# Substitutions in a minibinder against a DUF2129 domain-containing protein

The binder covered a surface of the target made of β-strands, the loops beside them and a helix near the C-terminus. This surface mixed aromatic and aliphatic side chains with polar and charged groups. The target was a DUF2129 domain-containing protein from Fructilactobacillus florum, and the sequence used may be one domain of it.

Target sequence: MSEIPARTELIIGFLNQRSLRQLAKFGDMRYASLKMHYAIMYVNQADEQQQIEKIKQLRGIKSVAVAPTATLAADFAELNQQLSEDSQLS

Starting design, a 92-residue minibinder with four helices: HKKLRKKRIKKLKKKMKKMRKLAKRMQKAILEGNEKEMEKVEDETDRNLQEMWKVFKKLLPKPEAFVQFIKFNFPEVSNTALQNMPEFQKFQ

The predicted pose of the binder on its target:
Amino acid sequence: MSEIPARTELIIGFLNQRSLRQLAKFGDMRYASLKMHYAIMYVNQADEQQQIEKIKQLRGIKSVAVAPTATLAADFAELNQQLSEDSQLS
Amino acid sequence: HKKLRKKRIKKLKKKMKKMRKLAKRMQKAILEGNEKEMEKVEDETDRNLQEMWKVFKKLLPKPEAFVQFIKFNFPEVSNTALQNMPEFQKFQ
């Protein structure tokens, strides 16, 4: 039912806050931790490797990692369904 | 206690709604370059995650299940949950 484009979640370590503005040019940045010096960005899966290499070349970037895909354990699935049953439109 | 479970689910949903609002605030703060707002939202996000765990564990007292719940519903904050809560440090 939902038609979501294939996206990759990147976990990007940065040394300073100035790097965040340059990072925002490469994808959909959804979160950043100024305390822990990381940012979460979504990029198109088709461009994943190209974007990773470009981001690694930016000044002040410490690391780039692909976030692992979330999986549902059986004991979590029941609770998740109960949370979804009363879910309204966002 | 079916009624108590329903009350806990309702409370968890309220914390989930707050988490979604915080995520939108963070995205806006990043786009605006508003670092002071980013710091404030990060603090509020950390507190809301801790409150969510307090409610979640009454429903399912397994730290790894909470990590999966956060990775599924709020993937952008999953690193914060893992690093800021001692119970979760062994579930990398």

All structures and effects on binding were computed, and only experiments could confirm them. Each mutant was built on the running best, initially the starting design, and compared with it. Every substitution was in the binder.

## The strands and their flanking residues

The first mutant, p.Glu39Thr, changed a helix 2 glutamate that only grazed target Leu34. The substitution was predicted to be harmless but brought no advantage, so it was not kept. Threonine made similarly faint contact, suggesting that neither side chain contributed much to the interface.

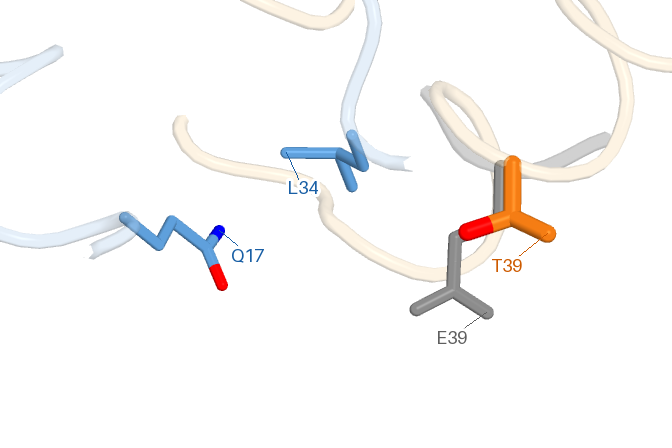
Binder p.Glu39Thr is shown with the old side chain in gray, the new one in orange, and target Gln17 and Leu34 in blue. Here and below, any dashes link polar atoms that lie close in one sampled model; the text follows the consensus of the predictions, so the two can differ.

In helix 1, p.Ile30Ala shortened a side chain that rested on target Met29, Tyr31 and Ala32. Predicted affinity fell, and isoleucine stayed. Alanine only brushed target Ala24 and Met29, although binder Leu31 gained contact with that Ala24. A methyl group was probably too small to cover this hydrophobic stretch of strand.

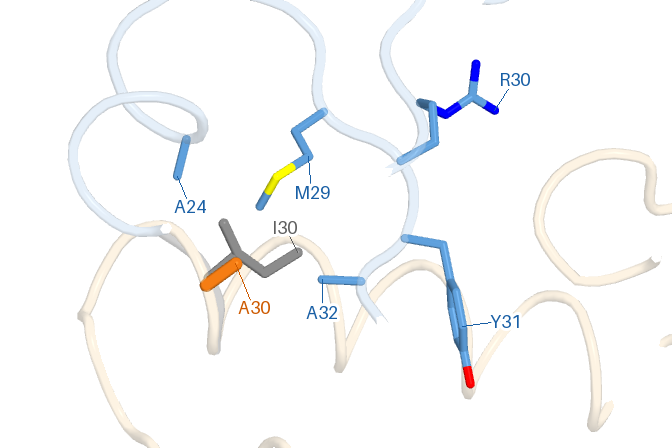
Binder p.Ile30Ala is shown with target Ala24, Met29, Arg30, Tyr31 and Ala32.

The next mutant combined p.Met26Leu in helix 1, where methionine lay against target Tyr31, with p.Asn84Phe in helix 4, where asparagine scarcely reached target Met36. The pair was predicted to weaken binding greatly and was discarded. No reliable bound arrangement emerged. A branched leucine might have fitted poorly against the tyrosine, or the phenylalanine might have been too bulky, but their effects could not be separated.

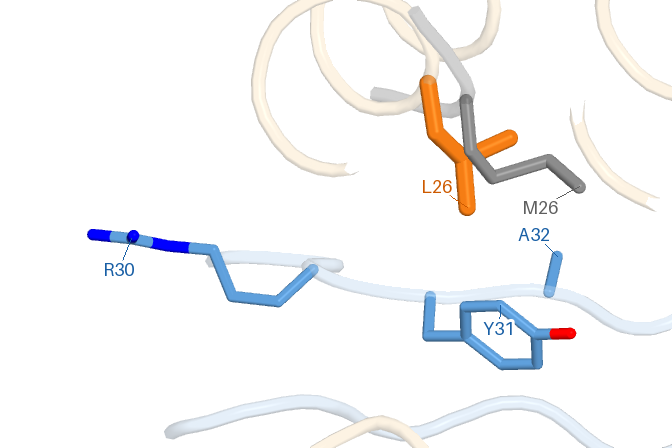
Binder p.Met26Leu is shown with target Arg30, Tyr31 and Ala32.

In the loop before helix 4, p.Glu76Ala replaced a glutamate lying across target Arg30, Tyr31 and Ile40. Predicted affinity was essentially unchanged, and the running best stood. Alanine touched those residues and target Tyr42 only lightly, while binder Thr80 gained packing against target Tyr38. The glutamate's contacts were apparently either dispensable or offset by that gain.

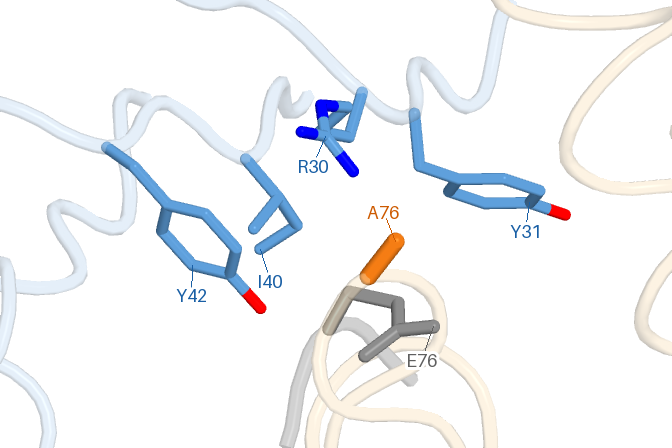
Binder p.Glu76Ala is shown with target Arg30, Tyr31, Ile40 and Tyr42.

Within helix 4, p.Asn79His exchanged an asparagine that contacted target Ile11 and Tyr38. Predicted affinity rose, and this mutant became the running best. Histidine stayed against Tyr38 but no longer against Ile11. Its ring may have suited the aromatic neighbor, though the contacts alone did not explain the gain.

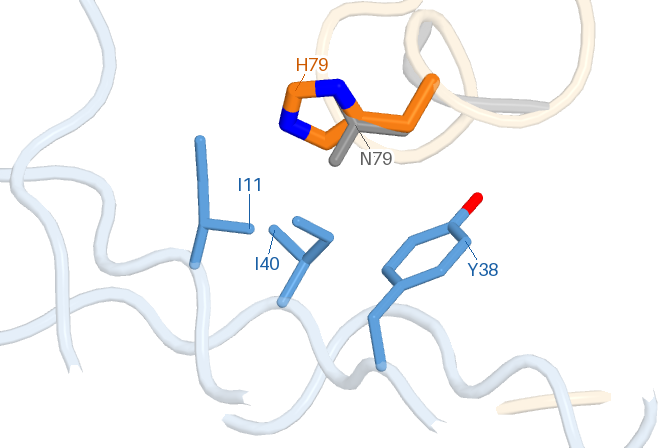
Binder p.Asn79His is shown with target Ile11, Tyr38 and Ile40.

## Contacts along the binder's helices

Two helix 1 substitutions came together in p.Lys6Arg and p.Ile30Thr. The lysine had skimmed target Gln88, Leu89 and Ser90, and the isoleucine had covered the strand around target Met29 and Tyr31. Predicted affinity fell sharply, and neither was kept. The binder could not be placed with confidence. A smaller, more polar residue at binder position 30 was a plausible cause, given the alanine result, but the arginine could not be excluded.

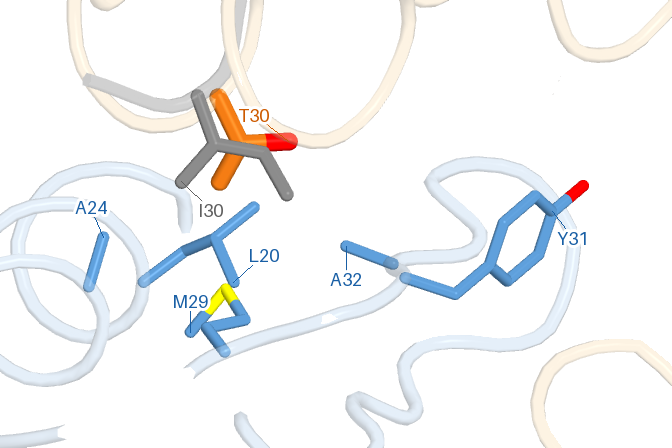
Binder p.Ile30Thr is shown with target Leu20, Ala24, Met29, Tyr31 and Ala32.

Also in helix 1, p.Leu12Ile altered a side chain that leaned on target Leu83. It was predicted to be neutral and was not adopted. Isoleucine preserved the contact and binder Ile9 joined it, while contacts elsewhere with target Asp28, Ala32 and Asn80 were lost. The exact shape of this side chain seemed to matter little.

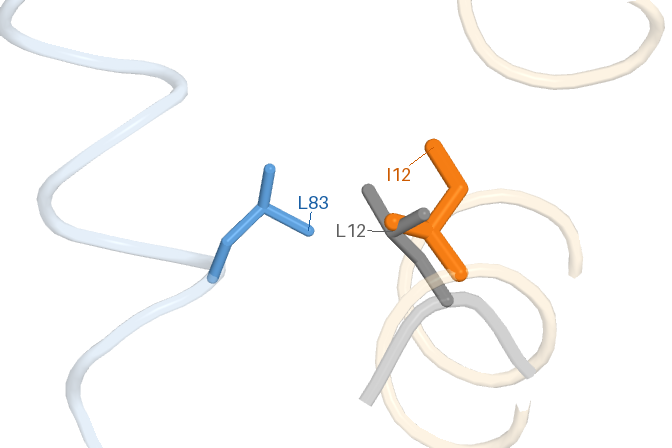
Binder p.Leu12Ile is shown with target Leu83.

In helix 2, p.Glu42Val replaced a glutamate that hydrogen-bonded to target Ser33 and to the backbone of target Leu34 and Lys35. This was predicted to be very harmful, so glutamate remained. Valine still touched Ser33 but formed none of those bonds, and contacts with target Leu20, Asp28 and Ala32 also disappeared. The carboxylate probably anchored the junction of strand and loop, which a short nonpolar side chain could not do.

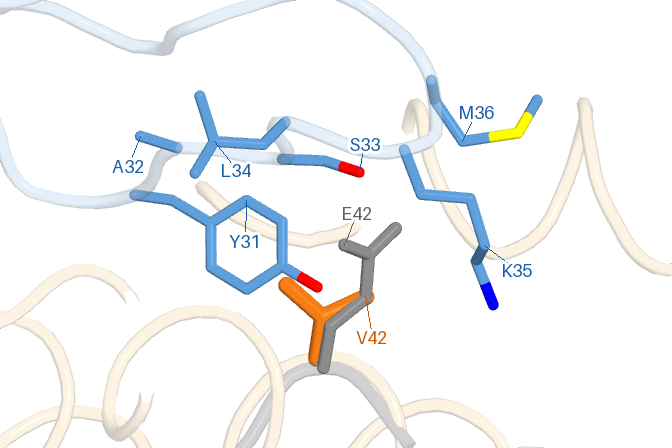
Binder p.Glu42Val is shown with target residues Tyr31 through Met36.

One helical turn along, p.Thr45Ile changed a residue that sat against target Tyr31. The substitution was predicted to weaken binding and was dropped. Isoleucine met the same tyrosine, so the contacts offered no explanation. Its extra bulk or lack of a hydroxyl may have been unfavorable.

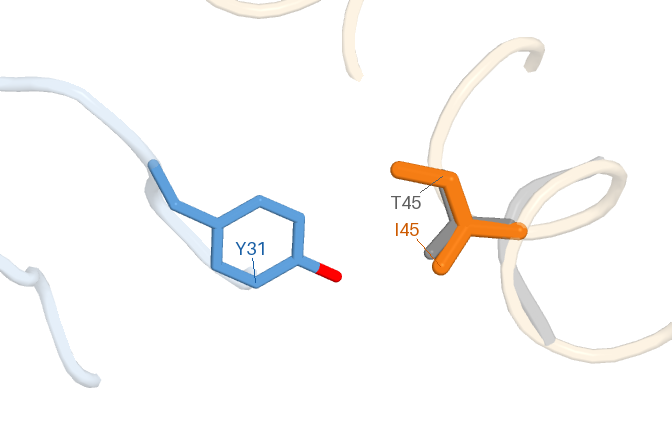
Binder p.Thr45Ile is shown with target Tyr31.

Another mutant paired p.Phe69Tyr in helix 3 with p.Pro75Asp in the following loop. The phenylalanine had nestled against target Phe76 and Leu83, whereas the proline lay at the fringe of target Glu9 and Tyr42. A large fall in predicted affinity ruled the pair out, and no dependable model of the complex was obtained. Either a hydroxyl in a hydrophobic patch or a more flexible, charged loop could have been responsible.

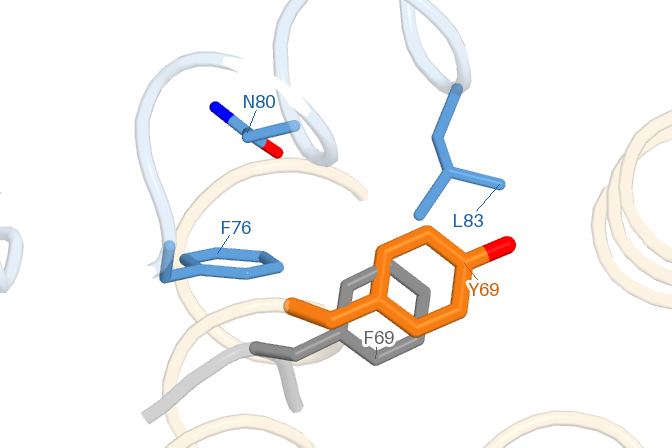
Binder p.Phe69Tyr is shown with target Phe76, Asn80 and Leu83.

The substitutions p.Lys6Asp and p.Met38Phe reversed a helix 1 charge near the target's C-terminal tail and enlarged a helix 2 residue that contacted target Leu20 and Leu34. Together they were predicted to weaken binding severely and were rejected. The binder's position on the target became uncertain. A rigid ring may have crowded the space that flexible methionine filled, but the charge reversal was not tested alone.

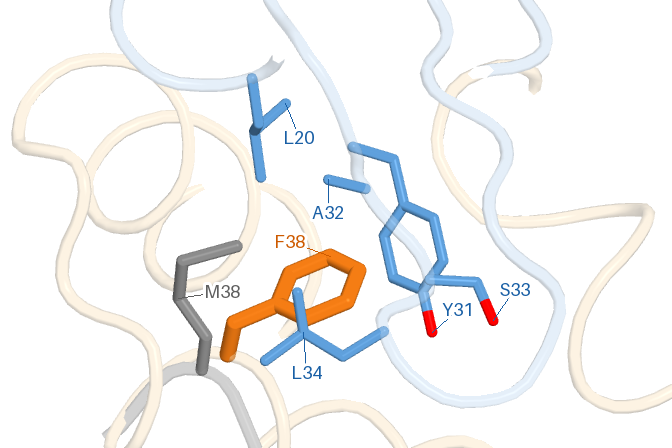
Binder p.Met38Phe is laid onto the earlier design's pose, with target Leu20, Tyr31, Ala32, Ser33 and Leu34.

In helix 4, p.Thr80Ile replaced a threonine that hydrogen-bonded to target Tyr38 through both side chain and backbone. It was predicted to be helpful and joined p.Asn79His in the running best. Isoleucine settled against target Ile11 and Tyr38, and the backbone of binder Val77 now bonded to that tyrosine. Among other shifts, binder Ser78 replaced binder Glu76 against target Ile40. The gain plausibly came from covering a hydrophobic patch while the tyrosine retained a polar partner.

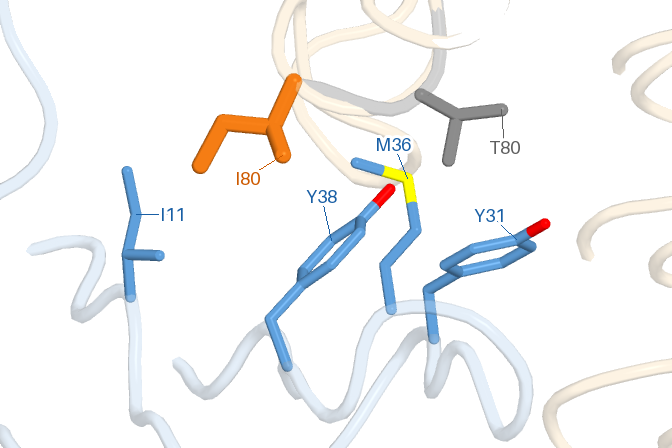
Binder p.Thr80Ile is shown with target Ile11, Tyr31, Met36 and Tyr38.

## The target's loops and helices

In helix 3, p.Ala65Tyr enlarged a residue that hardly reached target Phe76. Predicted affinity held level, and alanine was retained. Tyrosine lay against target Ala73, Asp75 and Phe76 and hydrogen-bonded to the aspartate, but binder Lys62 lost its salt bridge to that same residue. The gains and losses may have cancelled.

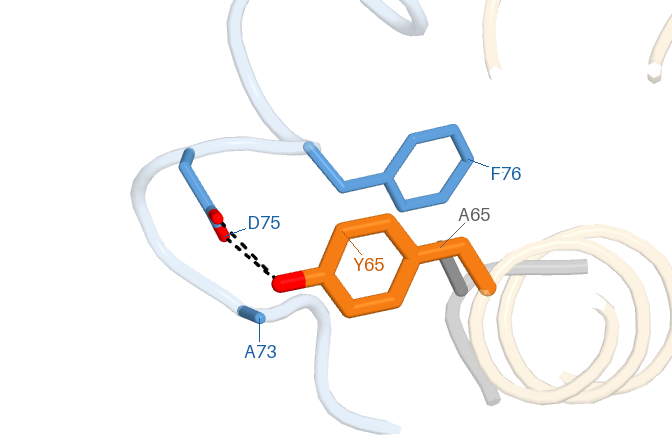
Binder p.Ala65Tyr is shown with target Ala73, Asp75 and Phe76.

The next mutant joined p.Leu12Ala, at the helix 1 contact with target Leu83, to p.Glu35Met, at the helix 2 contact with target Gln17. It was predicted to strengthen binding, and both substitutions were carried forward. Alanine only grazed Leu83, while methionine stayed against Gln17. Binder Phe56, Pro61 and Phe72 gained contacts with target Leu83, Asp75 and Thr71, respectively, as some others were lost. Resettling of the interface may have helped, but neither substitution could be credited alone.

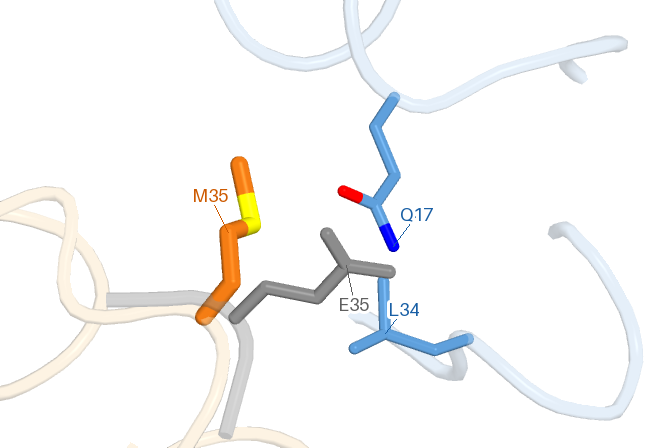
Binder p.Glu35Met is shown with target Gln17 and Leu34.

In the loop after helix 2, p.Lys62Tyr replaced the lysine that formed a salt bridge with target Asp75. Predicted affinity fell, leaving the running best unchanged. Tyrosine hydrogen-bonded to the aspartate, and packing shifted elsewhere. A neutral hydroxyl was probably a poorer partner for this carboxylate than a positive charge.

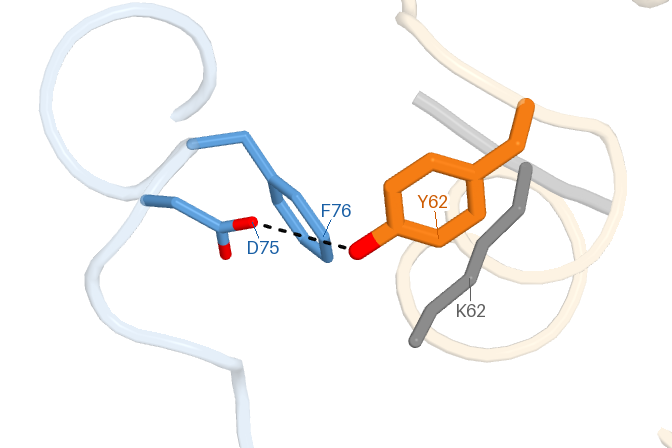
Binder p.Lys62Tyr is shown with target Asp75 and Phe76.

On helix 2, p.Asp43Asn and p.Asp46Ser neutralized aspartates that each formed a salt bridge with target Lys35. The combination was predicted to be harmful and was not kept. Asparagine hydrogen-bonded to the lysine, whereas serine had no consistent partner on the target. Lost charge pairing was the likely cause, although the share of each aspartate remained unresolved.

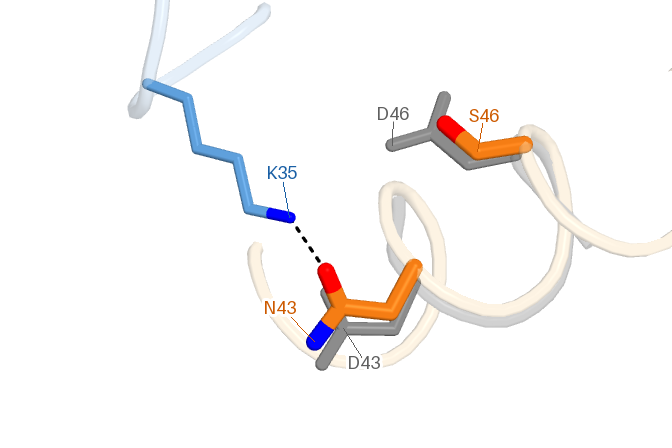
Binder p.Asp43Asn and p.Asp46Ser are shown with target Lys35.

## The interface as a whole

The best design overall carried p.Leu12Ala, p.Glu35Met, p.Asn79His and p.Thr80Ile. Its predicted affinity was far above that of the starting design, and its interface was modelled with confidence.

Final sequence: HKKLRKKRIKKAKKKMKKMRKLAKRMQKAILEGNMKEMEKVEDETDRNLQEMWKVFKKLLPKPEAFVQFIKFNFPEVSHIALQNMPEFQKFQ

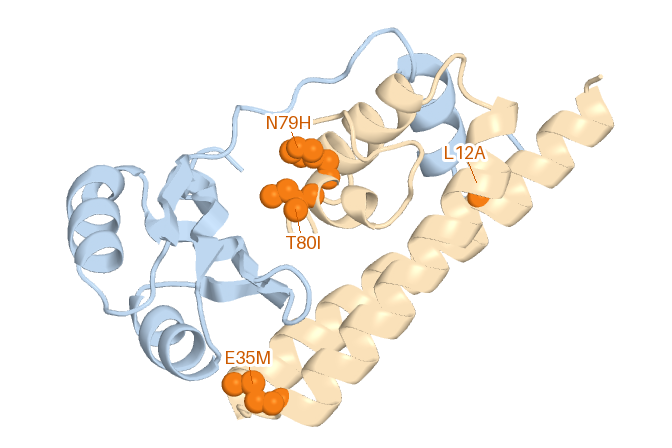
The final complex is shown with the target in pale blue, the binder in pale orange and the side chains that differ from the start as orange spheres.

The predictions favored hydrophobic cover of the target's strands. Isoleucine suited binder position 30, against target Met29 and Tyr31, and position 80, against target Ile11, Met36 and Tyr38. Histidine was preferred to asparagine at binder position 79, though it made no firm contact in the final model, and binder Ala12 and Met35 were favored as a pair. Binder Phe56, Leu60, Phe69 and Phe72 covered the patch around target Phe76, Leu79 and Leu83, but none was varied alone.

At the target's loops, the predictions favored matched polar groups: glutamate at binder position 42 for target Ser33 and the adjoining backbone, negative charge at positions 43 and 46 taken together for target Lys35, and lysine at position 62 for target Asp75. Binder positions 39, 65 and 76 tolerated the substitutions tried without benefiting.

The predictions argued against removing those charged anchors, shrinking binder Ile30 or replacing binder Thr45 with isoleucine. Binder Lys6, Met26, Met38, Phe69, Pro75 and Asn84 were changed only in double mutants with large predicted losses, so keeping them was the cautious choice.